User: The target is GreA, a bacterial transcription elongation factor. Its sequence is: MSKKHLLTQEGLEKLKKELDLLTGQRRKEVIERIQEAVAHGDLSENADYAQAKEEQSFIEGRIQELEEILKNAEIIKAGGHSNIVTVGSTVKVHANGSERSYTIVGSNEANPAAGKISNESVVGQKLLGSKRGDKVSIETPGGKSMYEVLEIS
The starting design is a 92-residue minibinder: SEEQEEELEFYLNRFSKYIEEEVDDDDDDDEEKAIIKEAKFILTLLKSGFDFDPIYNVLSLMYSEERVKRIYRALGSYSDPFVRLIKAIFKQ

Computed backbone of the complex, before any changes:
């Protein structure tokens, strides 16, 4: 089984722009900072050199991560009209006495504060495959948390 | 409670974003450090009086089952009193 990174078209484009920024401008800026620090001569106690090397490590690590995500990306359609919850669905649920809406997205687009939950999260996994009217539960130490599916869009 | 979950969503999401901004240090075990930092933050929330069930519910919106379990095992590793709490919560 290959691992796929589920992205909307918008998400794909956003990650491509980030990769372009990192490989172009940010990588060059960090290399220039390292060269400037080397020009000062004493690297063993040079705080600018240490900070630049740390930033370089972050940039290179993020580049590698983005390249892997983009290599294994699978595009999903947002807002599909379906009788069942799929990735890309927005699900209105009733839970804990209130109504909330969650959009099921791939982990790279997840933003729980904005209502975008990962298909790999506990709640996301339970909602996938559900139909309108279904009640799904999550086992908690204090009992069960119930999510009733009200709408799928 | 519903009020606790809303407050916890605010705190846990902001802390998760804060951790993401710090993942770029030089350590090779950035993921393990992130798990430990999250576990310590959750311990602080519990000591401050937040209930376990609302915390678990919010974590269930944020993370996979595997990551939630890793966070909770890390909590058990750092506190003997918390080991008893974890056992009481997950046993039965």
């Amino acid at each position: 089984m290959s691992k796929k990174h589920l992205l909307t078209q918008e998400g794909l484009e956003k990650l491509k722009k980030e990769l372009d920024l990192l490989t172009g401008q940010r990588r060059k800026e960090v290399i220039e900072r390292i060269q400037e620090a080397v020009a000062h001569g004493d690297l063993s106690e040079n705080a600018d050199y240490a900070q630049a090397k740390e930033e370089q490590s972050f940039i290179e690590g993020r580049i590698q991560e983005l390249e892997e995500i983009l290599k294994n990306a699978e595009i999903i359609k947002a807002g599909g009209h379906s009788n069942i919850v799929t990735v890309g669905s927005t699900v209105k649920v009733h839970a804990n006495g209130s109504e909330r809406s969650y959009t099921i997205v791939g982990s790279n687009e997840a933003n729980p504060a904005a209502g975008k939950i990962s298909n790999e999260s506990v709640v996301g996994q339970k909602l996938l495959g559900s139909k309108r009217g279904d009640k799904v539960s999550i086992e908690t130490p204090g009992g069960k948390s119930m999510y009733e599916v009200l709408e799928i869009s | 409670s519903e009020e606790q979950e809303e407050e916890l969503e605010f705190y846990l999401n902001r802390f998760s974003k804060y951790i993401e901004e710090e993942v770029d240090d030089d350590d090779d075990d950035d993921e393990e450090k992130a798990i430990i930092k999250e576990a310590k933050f959750i311990l602080t929330l519990l000591k401050s009086g937040f209930d376990f069930d609302p915390i678990y519910n919010v974590l269930s919106l944020m993370y996979s089952e595997e990551r939630v379990k890793r966070i909770y095992r890390a909590l058990g590793s750092y506190s003997d009193p918390f080991v008893r709490l974890i056992k009481a919560i997950f046993k039965q």
What is the site like?

Expert: It combines strands, loops and short helical stretches, mostly in GreA's C-terminal half, and offers both polar and nonpolar groups. All structures and outcomes here are model predictions, untested by experiment.

User: What does D24W/F52L/Y63T do to the starting binder?

Expert: It ranks lower. Positions 24 and 63 lie in loops, and 52 is in helix 3. Neither the start nor this variant has a reliable placement on GreA, so contacts cannot explain the difference.

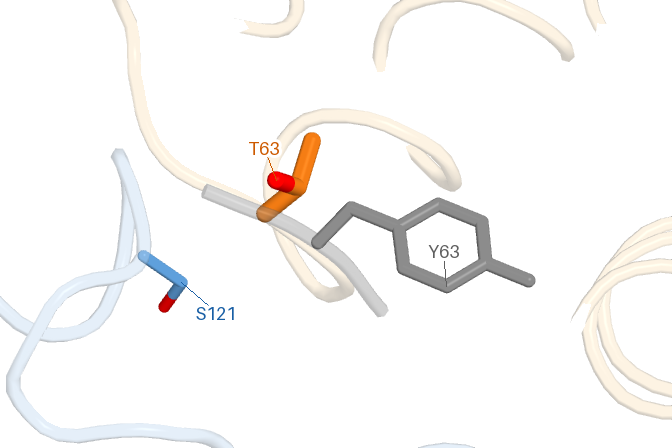
Binder replacement Y63T is shown with target S121, with the old side chain gray, the new one orange and target residues blue. Dashes in these pictures mark polar contacts in a single prediction; the description keeps to bonds found in a majority of the models.

User: How about D53M/L61M, both in helix 3?

Expert: It underperforms the start in silico. One methionine removes a charge and the other replaces a branched side chain with a flexible one, but the binding mode remains uncertain.

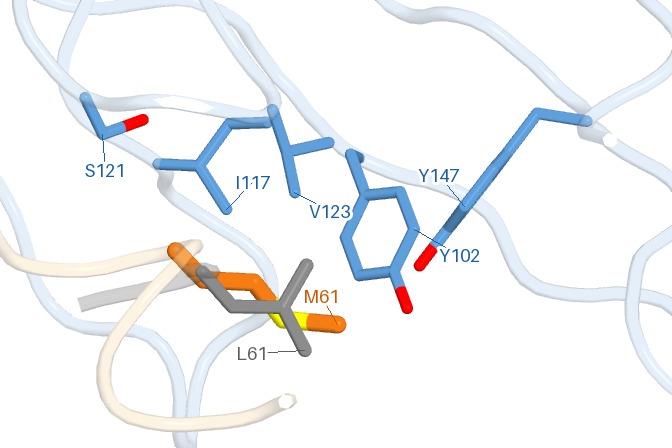
Binder L61M is shown with target Y102, I117, S121, V123 and Y147.

User: And E2K/E6P/D53A?

Expert: This is a predicted loss. It removes acidic side chains from helices 1 and 3. Proline may disturb helix 1, though there is no dependable pose to check that against.

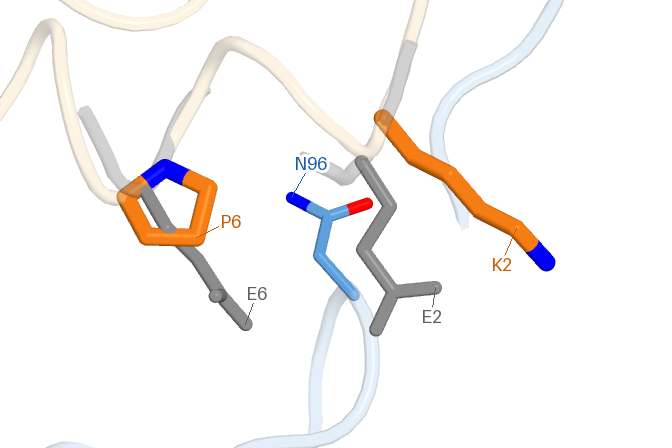
Binder E2K/E6P is shown with target N96, with the old binder overlaid on the new pose.

User: What happens with D24R/Y63Q/E65T?

Expert: Predicted binding is weaker. A loop charge reverses, a loop aromatic disappears and helix 4 loses an acid, with the docking still unresolved.

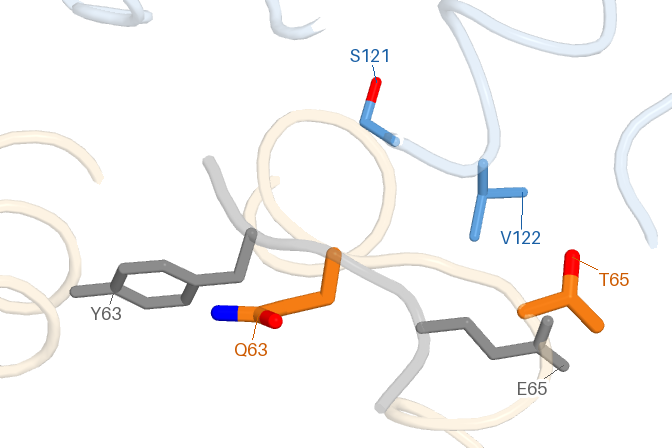
Binder Y63Q/E65T is shown with target S121 and V122.

User: What about E2Q/E9K/L61M/I89M?

Expert: It ranks about level with the start. Making helix 1 less acidic and placing methionines in helices 3 and 5 yields no trustworthy interface.

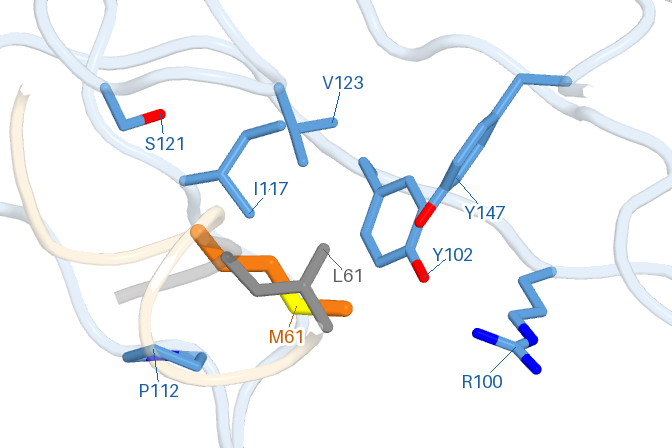
Binder L61M is shown with target R100, Y102, P112, I117, S121, V123 and Y147.

User: How does E5G/N13L/S60T fare?

Expert: Predicted binding is essentially unchanged. With glycine and leucine in helix 1 and threonine in helix 3, the binder still has no settled position. The start remains the running best.

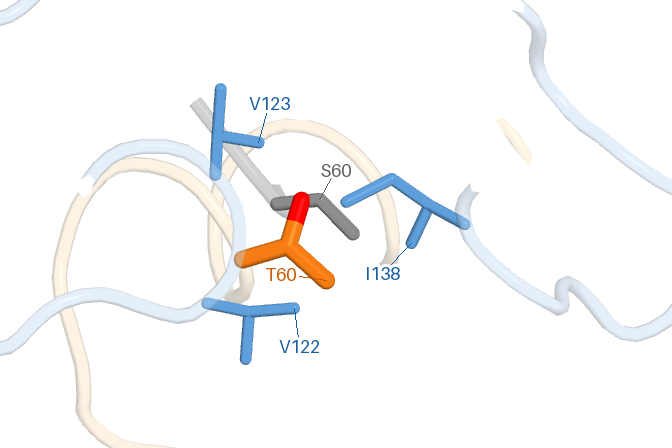
Binder S60T is shown with target V122, V123 and I138.

User: And N13I/E38M/S60A/I89F?

Expert: It ranks higher and becomes the running best, with all four replacements carried forward. A credible pose now appears. The binder's I13, in helix 1, rests against target P112 and A113. Its A60, in helix 3, nestles against target V122 and forms backbone hydrogen bonds with V122 and V123. Its F89, in helix 5, covers target E139, T140 and P141, while M38, in helix 2, makes no lasting contact.

Alanine favors helices and is small enough to let backbones approach, which may suit this spot. No replacement is isolated, however, so none can take the credit.

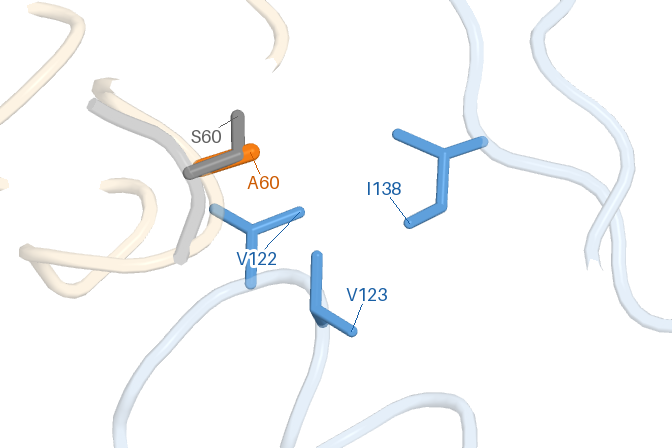
Binder S60A is shown with target V122, V123 and I138.

User: What does T44S/L61K do to that design?

Expert: It brings a large predicted loss, and the pose becomes unreliable. The binder's T44, in helix 2, has no persistent contact, but L61 sits against target Y102 and V123. Putting a charge on that hydrophobic patch is the likelier cause, although T44S could affect the fold.

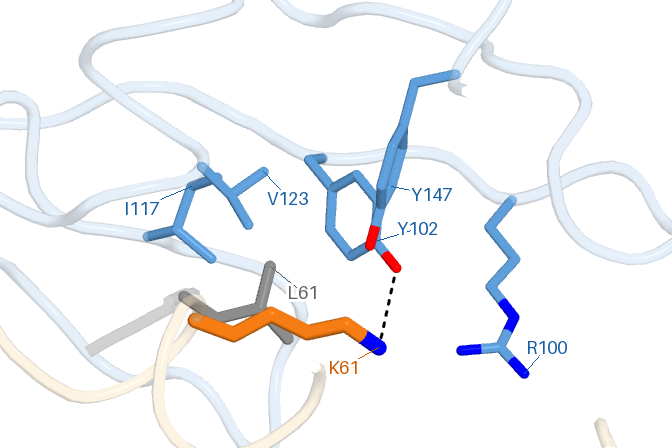
Binder L61K is shown with target R100, Y102, I117, V123 and Y147.

User: How about E2Q/A60P/L61H/M62G?

Expert: It ranks far below the running best, again without a dependable pose. The binder's E2 only grazes target N96 and S98, and M62 brushes P112 and S121. A60 and L61 are more deeply engaged. Proline lacks a backbone NH and strains helices, histidine is more polar than leucine, and glycine loosens the chain. Together they plausibly disrupt the end of helix 3, where it meets target V122 and V123.

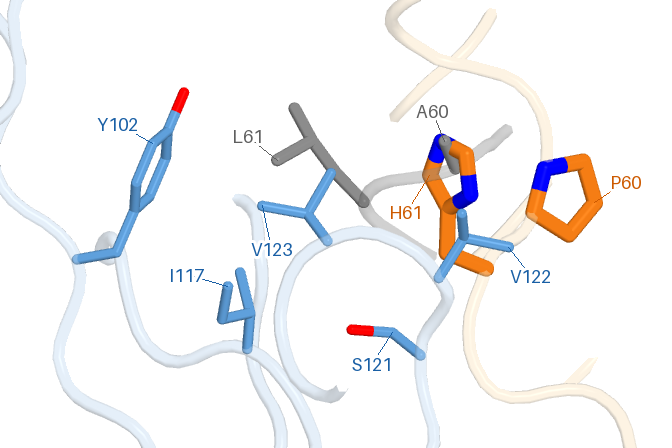
Binder L61H/A60P is shown with target Y102, I117, S121, V122 and V123, with the variant overlaid on the earlier design's pose.

User: What about E5F/I13S/E20R, all in helix 1?

Expert: Predicted binding is much stronger, and this becomes the running best. Binder position 5 trades a hydrogen bond to target N96 for a ring lying against R100, a pairing that suits arginine's flat, charged group. Position 13 gives up nonpolar contact with target P112 and A113, and its serine hydrogen-bonds to the A113 backbone. Position 20, previously unengaged, now reaches the backbone of target A110 with a hydrogen bond from arginine.

The binder's E6 also gains a salt bridge to target R100, and E9 settles against P112 and A113. The combination seems to seat helix 1 along this loop by supplying partners for its exposed backbone.

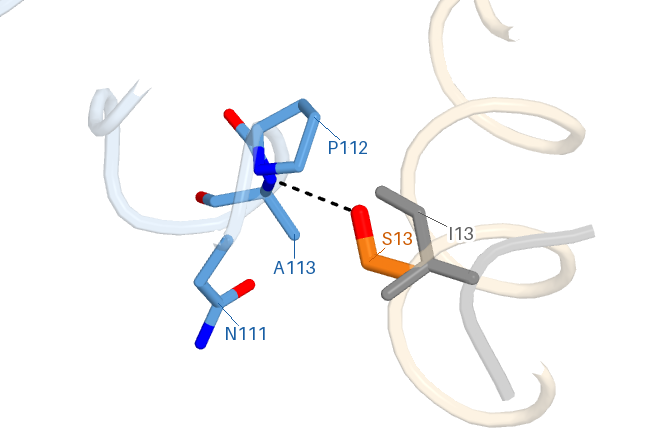
Binder I13S is shown with target N111, P112 and A113.

User: And R20K/Y56F/L61Q/F89Q?

Expert: It underperforms in silico, and the pose shifts. The binder's K20 loses the bond to target A110 and merely skims S107 and N108. F56, in helix 3, keeps the tyrosine's contact with target P141 but not T140, and Q89 leaves that loop altogether.

Binder Q61 retains leucine's backbone bonds to target S118 and S121 and its contacts with Y102, I117 and V123. It loses P112 but hydrogen-bonds to Y102 and Y147. Elsewhere, the binder gains some packing around target P141 and G142, while losing E9's contact with A113 and D53's bond to G142. The new contacts apparently do not make up for the old.

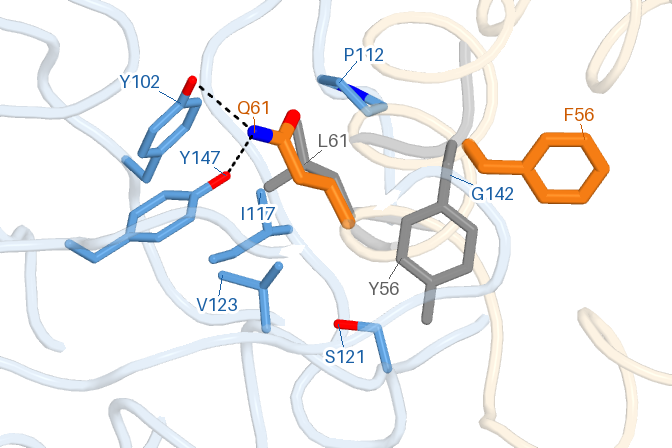
Binder L61Q/Y56F is shown with target Y102, P112, I117, S121, V123, G142 and Y147, with the old binder overlaid on the new pose.

User: What happens with E2D/F89S?

Expert: The ranking hardly moves, and the running best stays. The shorter D2 loses a hydrogen bond to target S98 and only brushes N96, while S89 gives up contact with E139, T140 and P141. Both sets of contacts therefore look dispensable here, which suggests that F89Q was not the main problem in the previous trial.

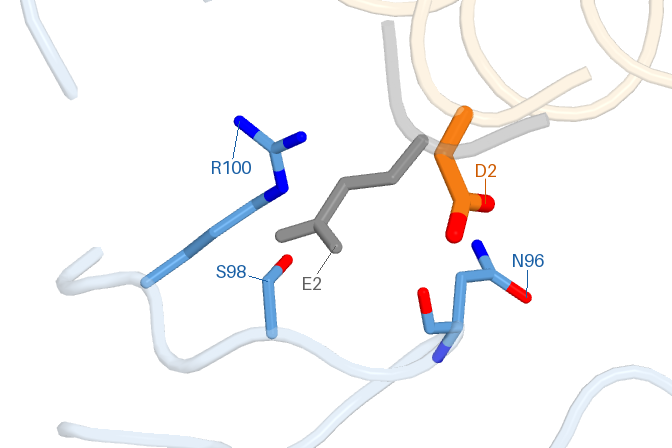
Binder E2D is shown with target N96, S98 and R100.

User: How does K17I/V23Y fare?

Expert: It is a predicted gain, and both replacements join the running best. In helix 1, the binder's K17 has no regular partner, whereas I17 leans on target N111. Loop position 23 stays off the interface with either side chain. Binder R20 adds contact with target N108, although binder D26 comes near the similarly charged target E68. A compact nonpolar side chain at 17 may help helix 1 lie closer, but an indirect effect of Y23 is possible.

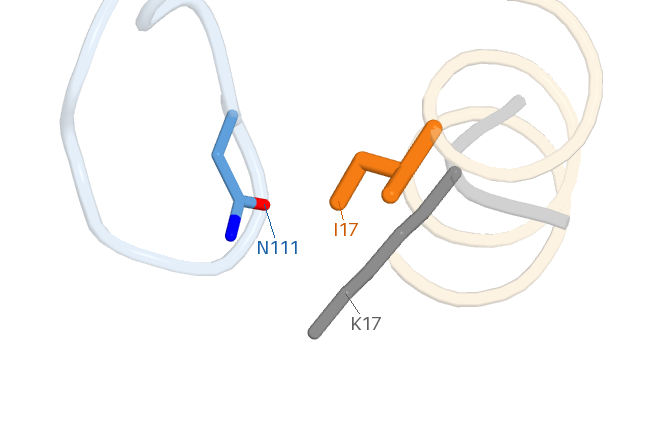
Binder K17I is shown with target N111.

User: What about E2D/F52Y/Y56L/S64I?

Expert: It ranks much lower. The binder's Y52 loses phenylalanine's contact with target P141. In the running best, Y56 lies against target T140 and P141 and hydrogen-bonds to the E139 backbone, whereas L56 has neither ring nor hydroxyl and only skims that loop. Binder I64, in a loop, makes firmer contact with target E120 than serine does, and position 2 stays marginal.

The binder's A60 and L61 also lose backbone bonds to target S121 and S118, respectively. Relieving the D26–E68 repulsion does not compensate. Losing the aromatic contacts around P141 may loosen helix 3 as a whole.

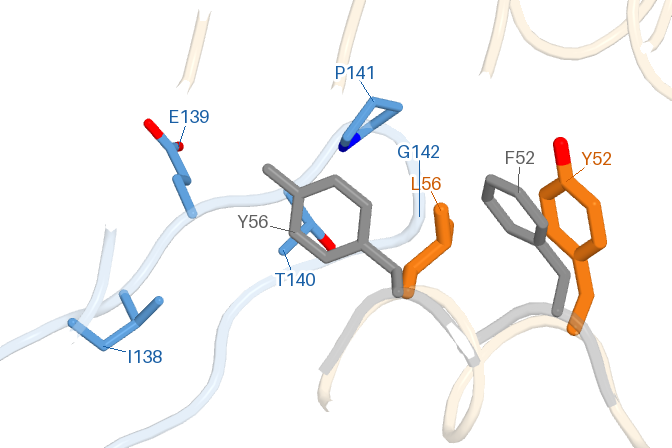
Binder Y56L/F52Y is shown with target I138, E139, T140, P141 and G142.

User: And I17K/F52L/L61A/S64N?

Expert: Predicted binding is far weaker. The binder's A61 touches only target V123, losing leucine's contacts with Y102, P112 and I117 and its backbone bonds to S118 and S121. K17 lets go of target N111, binder R20 loses N108 and A110, and binder E9 loses P112. A new bond from binder N57 to target Y147 does not offset this.

Binder L52 still meets target P141, and N64 is as peripheral as serine. Positions 61 and 17 are thus the main suspects, with alanine probably too small to fill its patch.

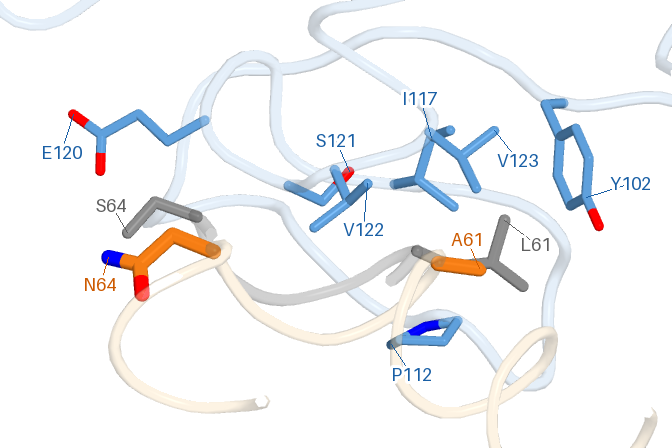
Binder L61A/S64N is shown with target Y102, P112, I117, E120, S121, V122 and V123.

User: Which design is best overall?

Expert: The one from the K17I/V23Y trial, which ranks far above the start and has a confidently modelled interface. Relative to the start, it carries E5F/N13S/K17I/E20R/V23Y/E38M/S60A/I89F.
Its sequence is: SEEQFEELEFYLSRFSIYIREEYDDDDDDDEEKAIIKMAKFILTLLKSGFDFDPIYNVLALMYSEERVKRIYRALGSYSDPFVRLIKAFFKQ

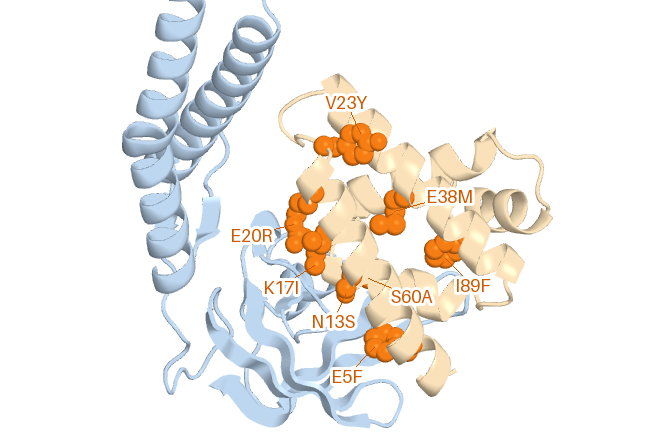
The final complex shows the target in pale blue and the binder in pale orange, with side chains that differ from the start as orange spheres.

User: What does this target want from a binder?

Expert: The predictions favor a close approach by the end of binder helix 3. Small A60 and neighboring Y63 make backbone bonds around target V122, while hydrophobic L61 fills the patch formed by target Y102, P112, I117 and V123. Earlier in that helix, binder F52 and Y56 hold rings against target P141, with Y56 also bonding to the E139 backbone. Polar D53 and N57 bond to target G142 and S145.

Along binder helix 1, they favor aromatic F5 and acidic E9 beside target R100, nonpolar I17 against N111, and the hydrogen-bond donors S13 and R20 facing the backbone of A113 and A110. Binder positions 2 and 89 appear more tolerant.

The predictions argue against a charged, polar or tiny side chain at binder position 61, proline at 60, lysine at 17 or 20, and giving up Y56. Because every trial combines replacements, these individual preferences remain inferences.